# Nanobody recognition of phosphinothricin N-acetyltransferase

The target is a phosphinothricin N-acetyltransferase from the Terrabacteria group, possibly a single domain of the protein.

Target sequence: MLGYVHAEVYESLYSKAGFNILALAVLPQAQGQGIGKCLLQGLEDEAKRRGYKFIRLNSADHRLGAHAFYEKVGYTCDKVQKRFIRIF

Starting nanobody sequence: EVQLVESGGGLVQPGGSLRLSCAASGVTSSNNPGGWFRQAPGKGREFVATHRRLLGTDRTNYADSVKGRFTISRDNAGNSVYLQMNSLRAEDTAVYYCLFLDTPAGRSVTIPAYWGQGTQVTVSS

Predicted structure:
Amino acid sequence: MLGYVHAEVYESLYSKAGFNILALAVLPQAQGQGIGKCLLQGLEDEAKRRGYKFIRLNSADHRLGAHAFYEKVGYTCDKVQKRFIRIF
Amino acid sequence: EVQLVESGGGLVQPGGSLRLSCAASGVTSSNNPGGWFRQAPGKGREFVATHRRLLGTDRTNYADSVKGRFTISRDNAGNSVYLQMNSLRAEDTAVYYCLFLDTPAGRSVTIPAYWGQGTQVTVSS
């Protein structure tokens, strides 16, 4: 295995379903060869098979390399959001 | 575990033909994307071709350097991917690697990518 994409179904009571990407990883020695783009294409094909209409993700503010990658493959950064957490 | 076995490489004269095969085992779906990459001596791996089957429609994509000479195909079961290489040139000399994505069913999905061990293609007089 040289890389993977992991996604969850993203849905609400009032909107269409899509995928939320939780992880996209490629082994260092396989990077820069288009594997990340292939993985995203595979996820997009699965979304289409399910009738899903979007793929979305969050990326930490400081991860500029990831941001450039997603923009290069056609993703749009449309929002900036605050993350709130409560630990029990 | 997914395993990929490439075969069909060898020594061929310029202008000749070879057919590469890649057999996947352990895959969880028959609709997995498949493809070929290659690596010439001293160079990085480069994309050659992909075959995707989506909703009964086959979709193929090729590197510009091989368009019109190479044809990617798949058997009806979808577990084997083939690369027909015609009009071979010295610059096609490389180790050819099969790529496979495995797309298991489920609410959450993890799509791993795999390469095989490679098969050597040598185009030489």

The site combines an N-terminal strand, L2 to V9, with a helical surface that is largely hydrophobic from I35 to L43 and charged from D45 to R50. The nanobody's CDR3 pairs with the strand, while CDR1 and CDR2 meet the charged stretch. Numbering is sequential along each chain and follows no antibody scheme.

All structures and binding effects described here come from prediction, not experiment. Each candidate carries one or two swaps and is compared with the template, the best design up to that point.

## L55Y/R107Y

With L55Y in CDR2 and R107Y in CDR3, the modelled interface deteriorates severely, and no reliable pose emerges. In the template, L55 rests against target R49, while R107 touches target V9 and forms a salt bridge with E11. Tyrosine cannot replace that charge, but either swap could be responsible.

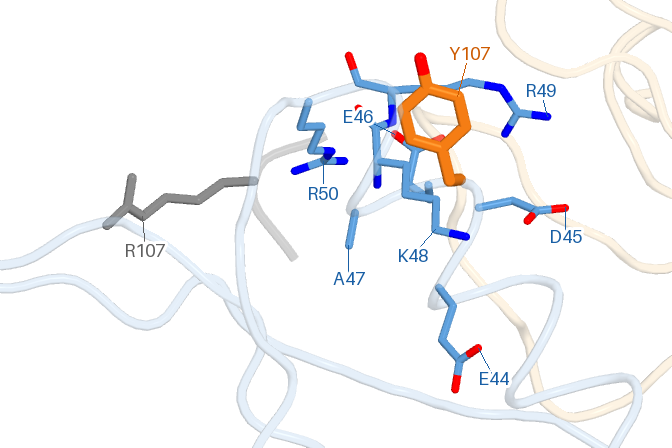
R107Y overlaid on the earlier pose near target E44 to R50, with the old side chain gray, the new one orange and the target blue, as in all close-ups. Here and below, any dashes link polar atoms that lie close in one sampled model; some don't hold up in repeat predictions, and the text doesn't count them.

## R52K/I111K

R52K/I111K is computed to be strongly unfavorable, leaving the pose uncertain. Lysine could preserve CDR2 R52's salt bridge to target D45. At CDR3 position 111, however, it puts a charge where isoleucine meets target V5 and L43, a plausible but unisolated cause.

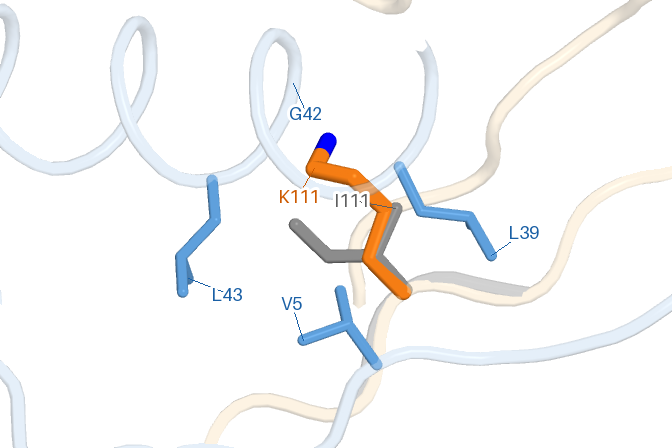
I111K with target V5, L39, G42 and L43.

## R52Y/T110N

R52Y/T110N also makes the modelled interface deteriorate sharply, with no dependable pose. It removes the charge facing target D45 and replaces CDR3 T110, which contacts target Y4 and hydrogen-bonds to H6. Asparagine suits strands less well than threonine, so both swaps are suspect.

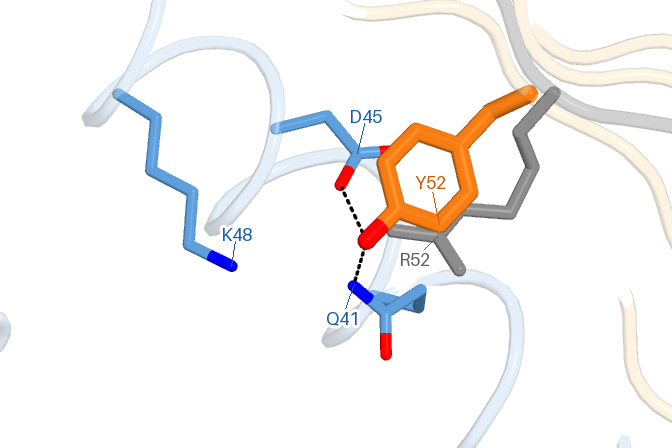
R52Y with target Q41, D45 and K48.

## P33L/L54V

The modelled interface improves with P33L/L54V. In CDR1, proline only grazes target D45, whereas leucine reaches Q41. In CDR2, the shorter valine keeps target D45 and K48 but gives up R49. The new CDR1 contact may explain the gain, though neither swap is tested alone. Both enter the template.

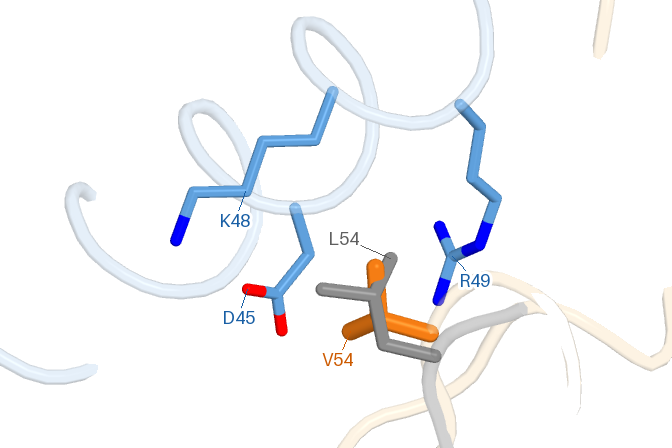
L54V with target D45, K48 and R49.

## R52L

R52L alone is computed to be highly unfavorable. Leucine touches target D45 but loses the salt bridge and the Q41 contact. Nearby, binder R53 loses its backbone hydrogen bond to target R49. Relief from the like charge of target K48 does not compensate, suggesting that D45 needs a polar partner.

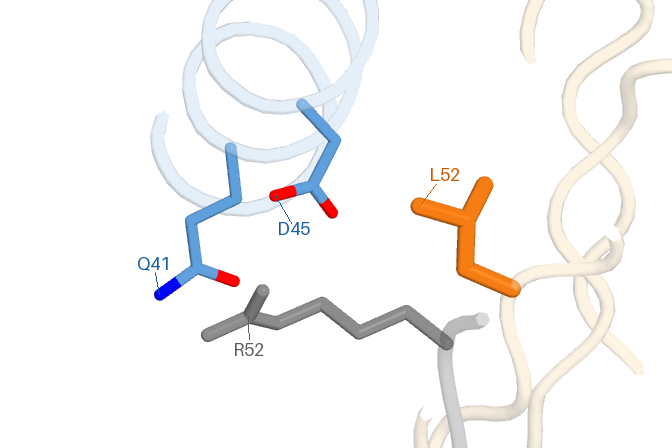
R52L with target Q41 and D45.

## R52Q/L99M

Under R52Q/L99M, the modelled interface deteriorates. Glutamine lies against target D45 without a salt bridge, while CDR3 M99 retains leucine's contact with target C38. The lost charge pair is the more visible change, although methionine may contribute.

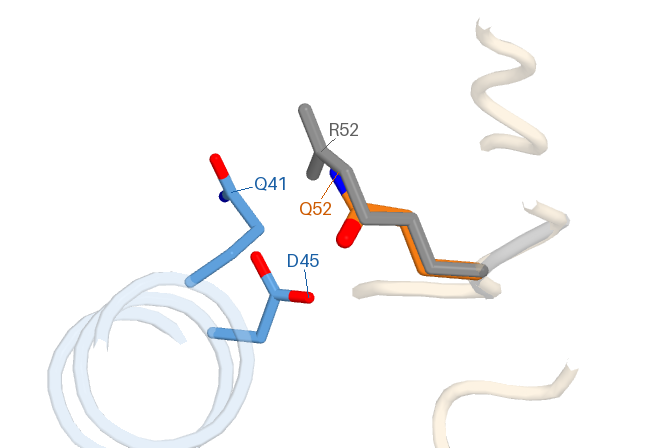
R52Q with target Q41 and D45.

## A113M

The CDR3 swap A113M is computed to be unfavorable. Methionine keeps alanine's backbone pairing with target L2 and G3 and extends its contacts from L2 and L39 to I35 and C38. Yet binder L99 loses C38, suggesting that the longer side chain crowds a space already filled.

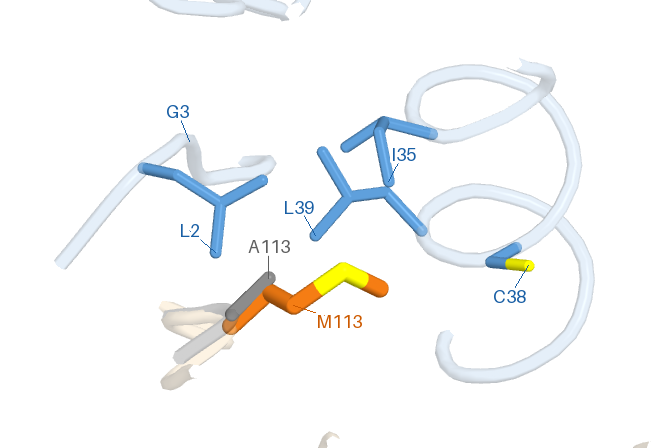
A113M with target L2, G3, I35, C38 and L39.

## N31D/A113Q

A steep deterioration of the modelled interface follows N31D/A113Q. CDR1 D31 makes a backbone hydrogen bond with target R49, but Q113 loses both its pairing and its packing with target L2. A larger, polar side chain probably suits this hydrophobic spot poorly, though the swaps are not separated.

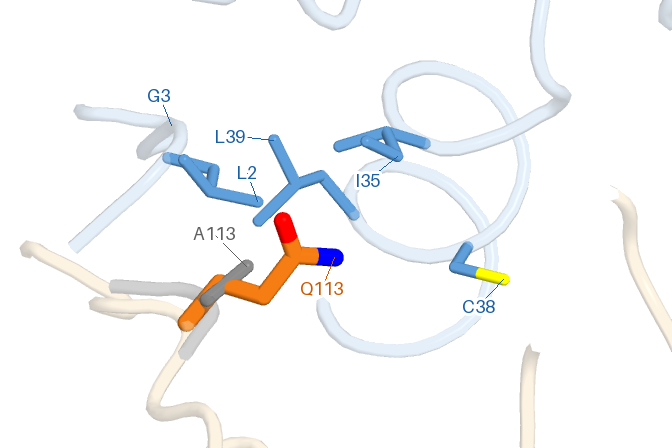
A113Q with target L2, G3, I35, C38 and L39.

## L33D/Y114F

L33D/Y114F is computed to be unfavorable. Aspartate gives up leucine's contact with target Q41 and brings a negative charge close to D45. CDR3 F114 still rests on target M1, as tyrosine does, making repulsion the likelier explanation.

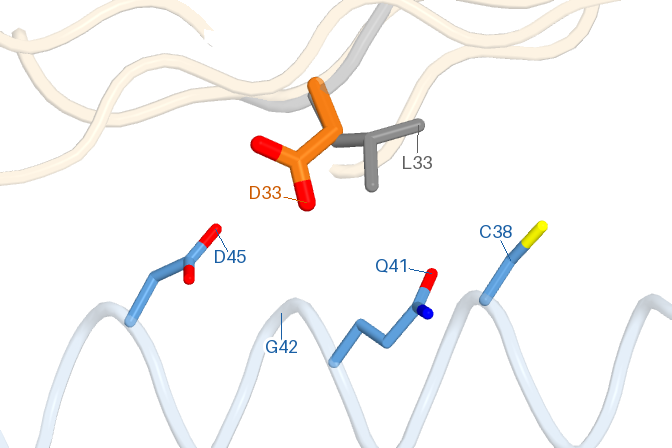
L33D with target C38, Q41, G42 and D45.

## V54I/T103I

The modelled interface deteriorates with V54I/T103I. CDR3 I103 adds target G42 to threonine's contact with E46. However, I54 loses target K48, and binder R53 loses its bond to target R49. A shifted CDR2 may outweigh the added packing.

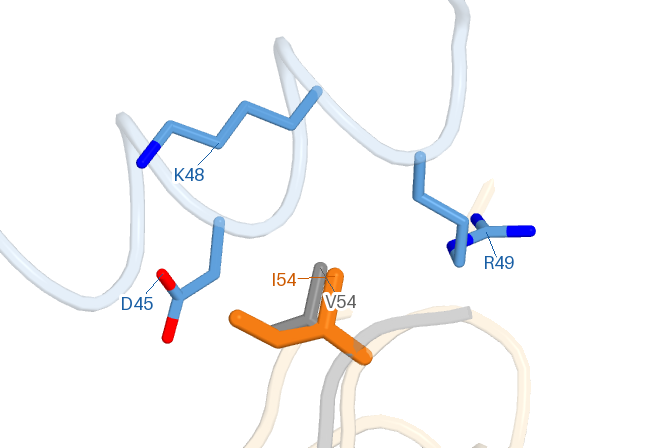
V54I with target D45, K48 and R49.

## V109I

V109I in CDR3 is computed to be favorable and joins the template. Like valine, isoleucine pairs with the backbone of target A7 and contacts F19. Binder R107 gains a backbone bond with target V9, but that also appears in unfavorable candidates, so the contacts do not clearly explain the gain.

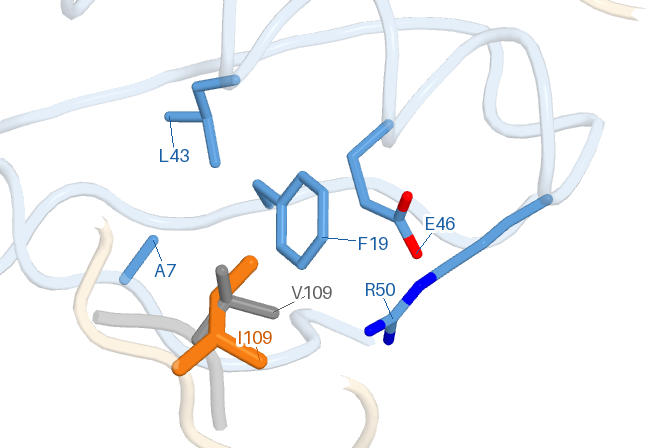
V109I with target A7, F19, L43, E46 and R50.

## I109V/P112Y

With I109V/P112Y, the modelled interface improves again, giving a new template. Restored V109 contacts target F19 and L43 and gains a backbone hydrogen bond with H6. Tyrosine at CDR3 position 112 keeps proline's contact with target M1 and adds Y4.

Because position 109 simply reverts, this candidate differs from the P33L/L54V design only by P112Y, which therefore earns the credit. Its ring probably helps by covering more of the target strand.

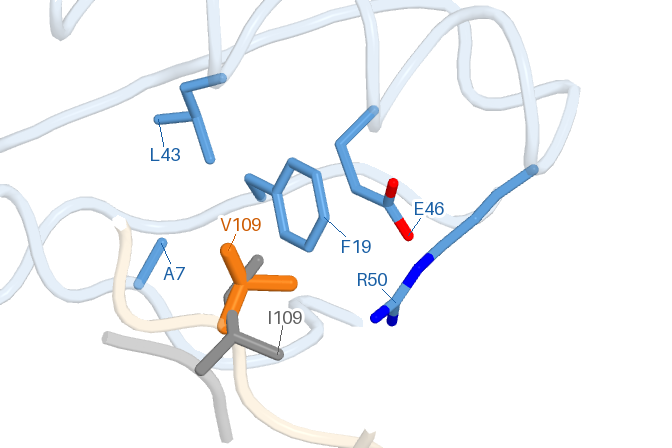
I109V with target A7, F19, L43, E46 and R50.

## Y114Q

Y114Q is computed to be very unfavorable. Tyrosine lies against target M1, whereas glutamine merely brushes M1 and L2. Farther away, binder L33 and R52 both lose target Q41. The ring may anchor the end of CDR3 and steady the whole pose.

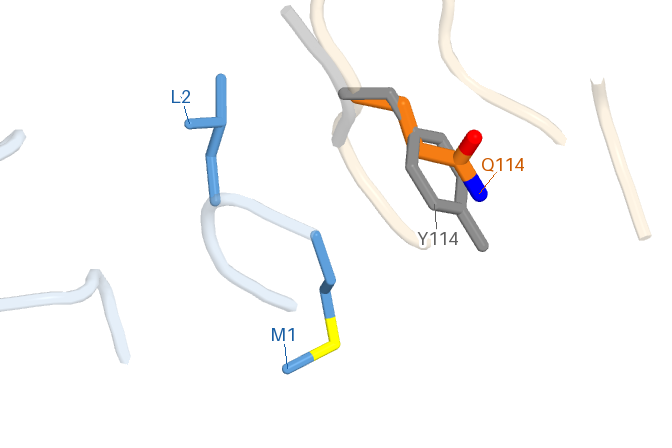
Y114Q with target M1 and L2.

## L55N/T110V

For L55N/T110V, the modelled interface deteriorates. N55 still touches target R49. V110 contacts target Y4 and H6 but lacks the hydroxyl for threonine's hydrogen bond to H6, and binder V109 loses its H6 bond too. These losses may explain the result, although L55N could share the cost.

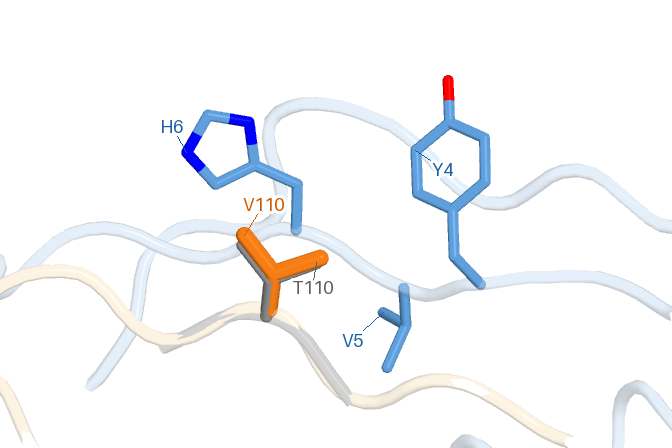
T110V with target Y4, V5 and H6.

## Y114R

Y114R brings a large deterioration in the modelled interface. Like glutamine, arginine scarcely reaches target M1 and L2, and binder N31 and R107 lose backbone bonds to target R49 and R50. Length and flexibility apparently cannot replace a flat ring here.

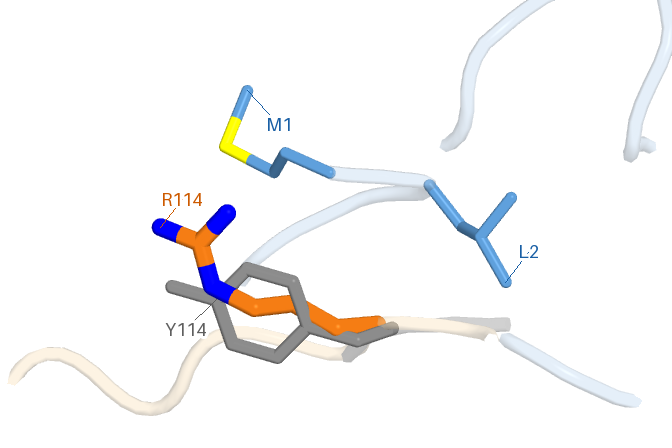
Y114R with target M1 and L2.

## N31D/R52S

N31D/R52S leaves the modelled interface essentially unchanged, and the template stays. D31 preserves the backbone bond to target R49. S52 hydrogen-bonds to target D45, while CDR2 R59 takes over the salt bridge. This suggests that D45 needs suitable partners, but not necessarily arginine at position 52.

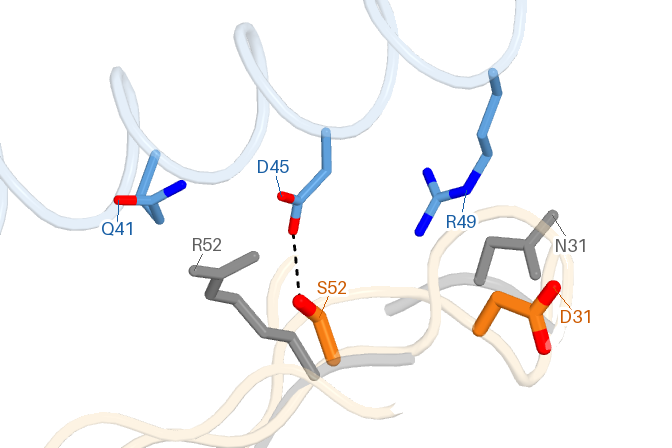
R52S and N31D with target Q41, D45 and R49.

## I111V/A113G

Shortening two side chains with I111V/A113G is computed to be unfavorable. Both positions keep their backbone pairing with the target strand, but both lose target L39. Strand pairing probably needs hydrophobic filling beside it, and glycine may also loosen CDR3.

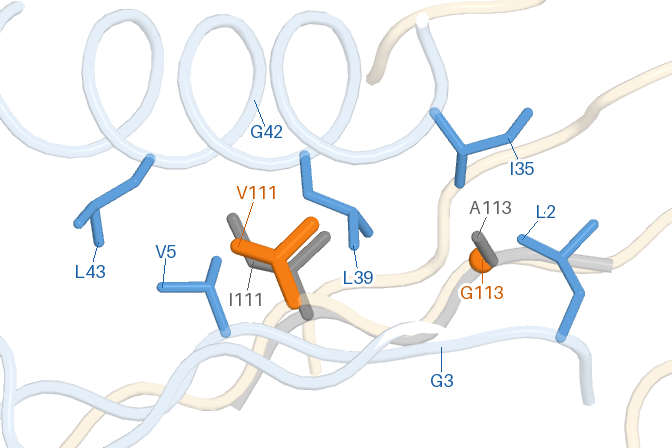
I111V and A113G with target L2, G3, V5, I35, L39, G42 and L43.

## V54M/S108G

The modelled interface deteriorates with V54M/S108G. Methionine retains target D45 and K48, and CDR3 G108 gains a backbone bond to target R50, which serine only skims. Binder N31, however, loses its bond to target R49, and R52 loses packing against target D45. Extra flexibility at either position could be responsible.

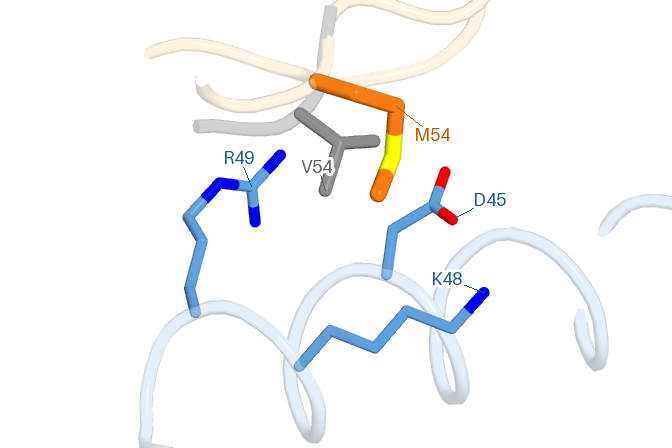
V54M with target D45, K48 and R49.

## The resulting design

The best design overall carries P33L/L54V/P112Y. Its interface is confidently predicted and computed to be far more favorable than the starting one.

Final sequence: EVQLVESGGGLVQPGGSLRLSCAASGVTSSNNLGGWFRQAPGKGREFVATHRRVLGTDRTNYADSVKGRFTISRDNAGNSVYLQMNSLRAEDTAVYYCLFLDTPAGRSVTIYAYWGQGTQVTVSS

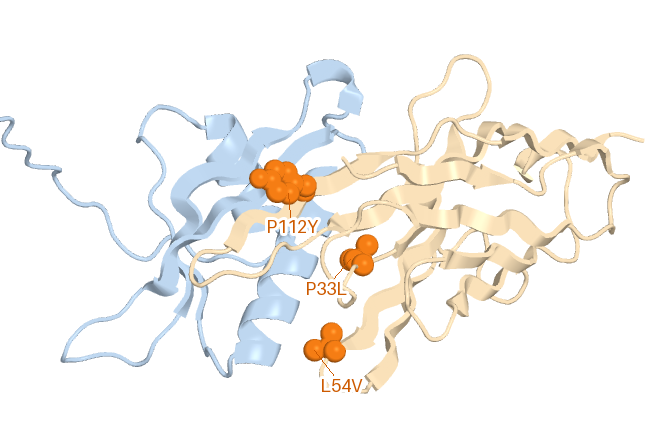
The final complex, with the target pale blue, the nanobody pale orange and side chains differing from the start as orange spheres.

## What the target asks of a binder

The predictions favor a CDR3 that pairs with the target strand through binder positions 109, 111 and 113. These suit valine or isoleucine at 109, isoleucine at 111 and alanine at 113, together covering target F19, V5, L39 and L43. Aromatic rings at binder 112 and 114 are favored against target M1 and Y4. The best design also retains T110 for target H6 and R107 for target E11, though neither is tested alone.

Along the helix, the predictions favor leucine at binder 33 against target Q41, together with compact valine at 54. Target D45 appears to need a positive partner, either binder R52 or R59 alongside a hydrogen-bonding S52.

They argue against leucine at binder 52, bulk at 113 and flexible polar residues at 114. Paired swaps also caution against charge at 111, an acid at 33 and trimming the side chains that cover target L39.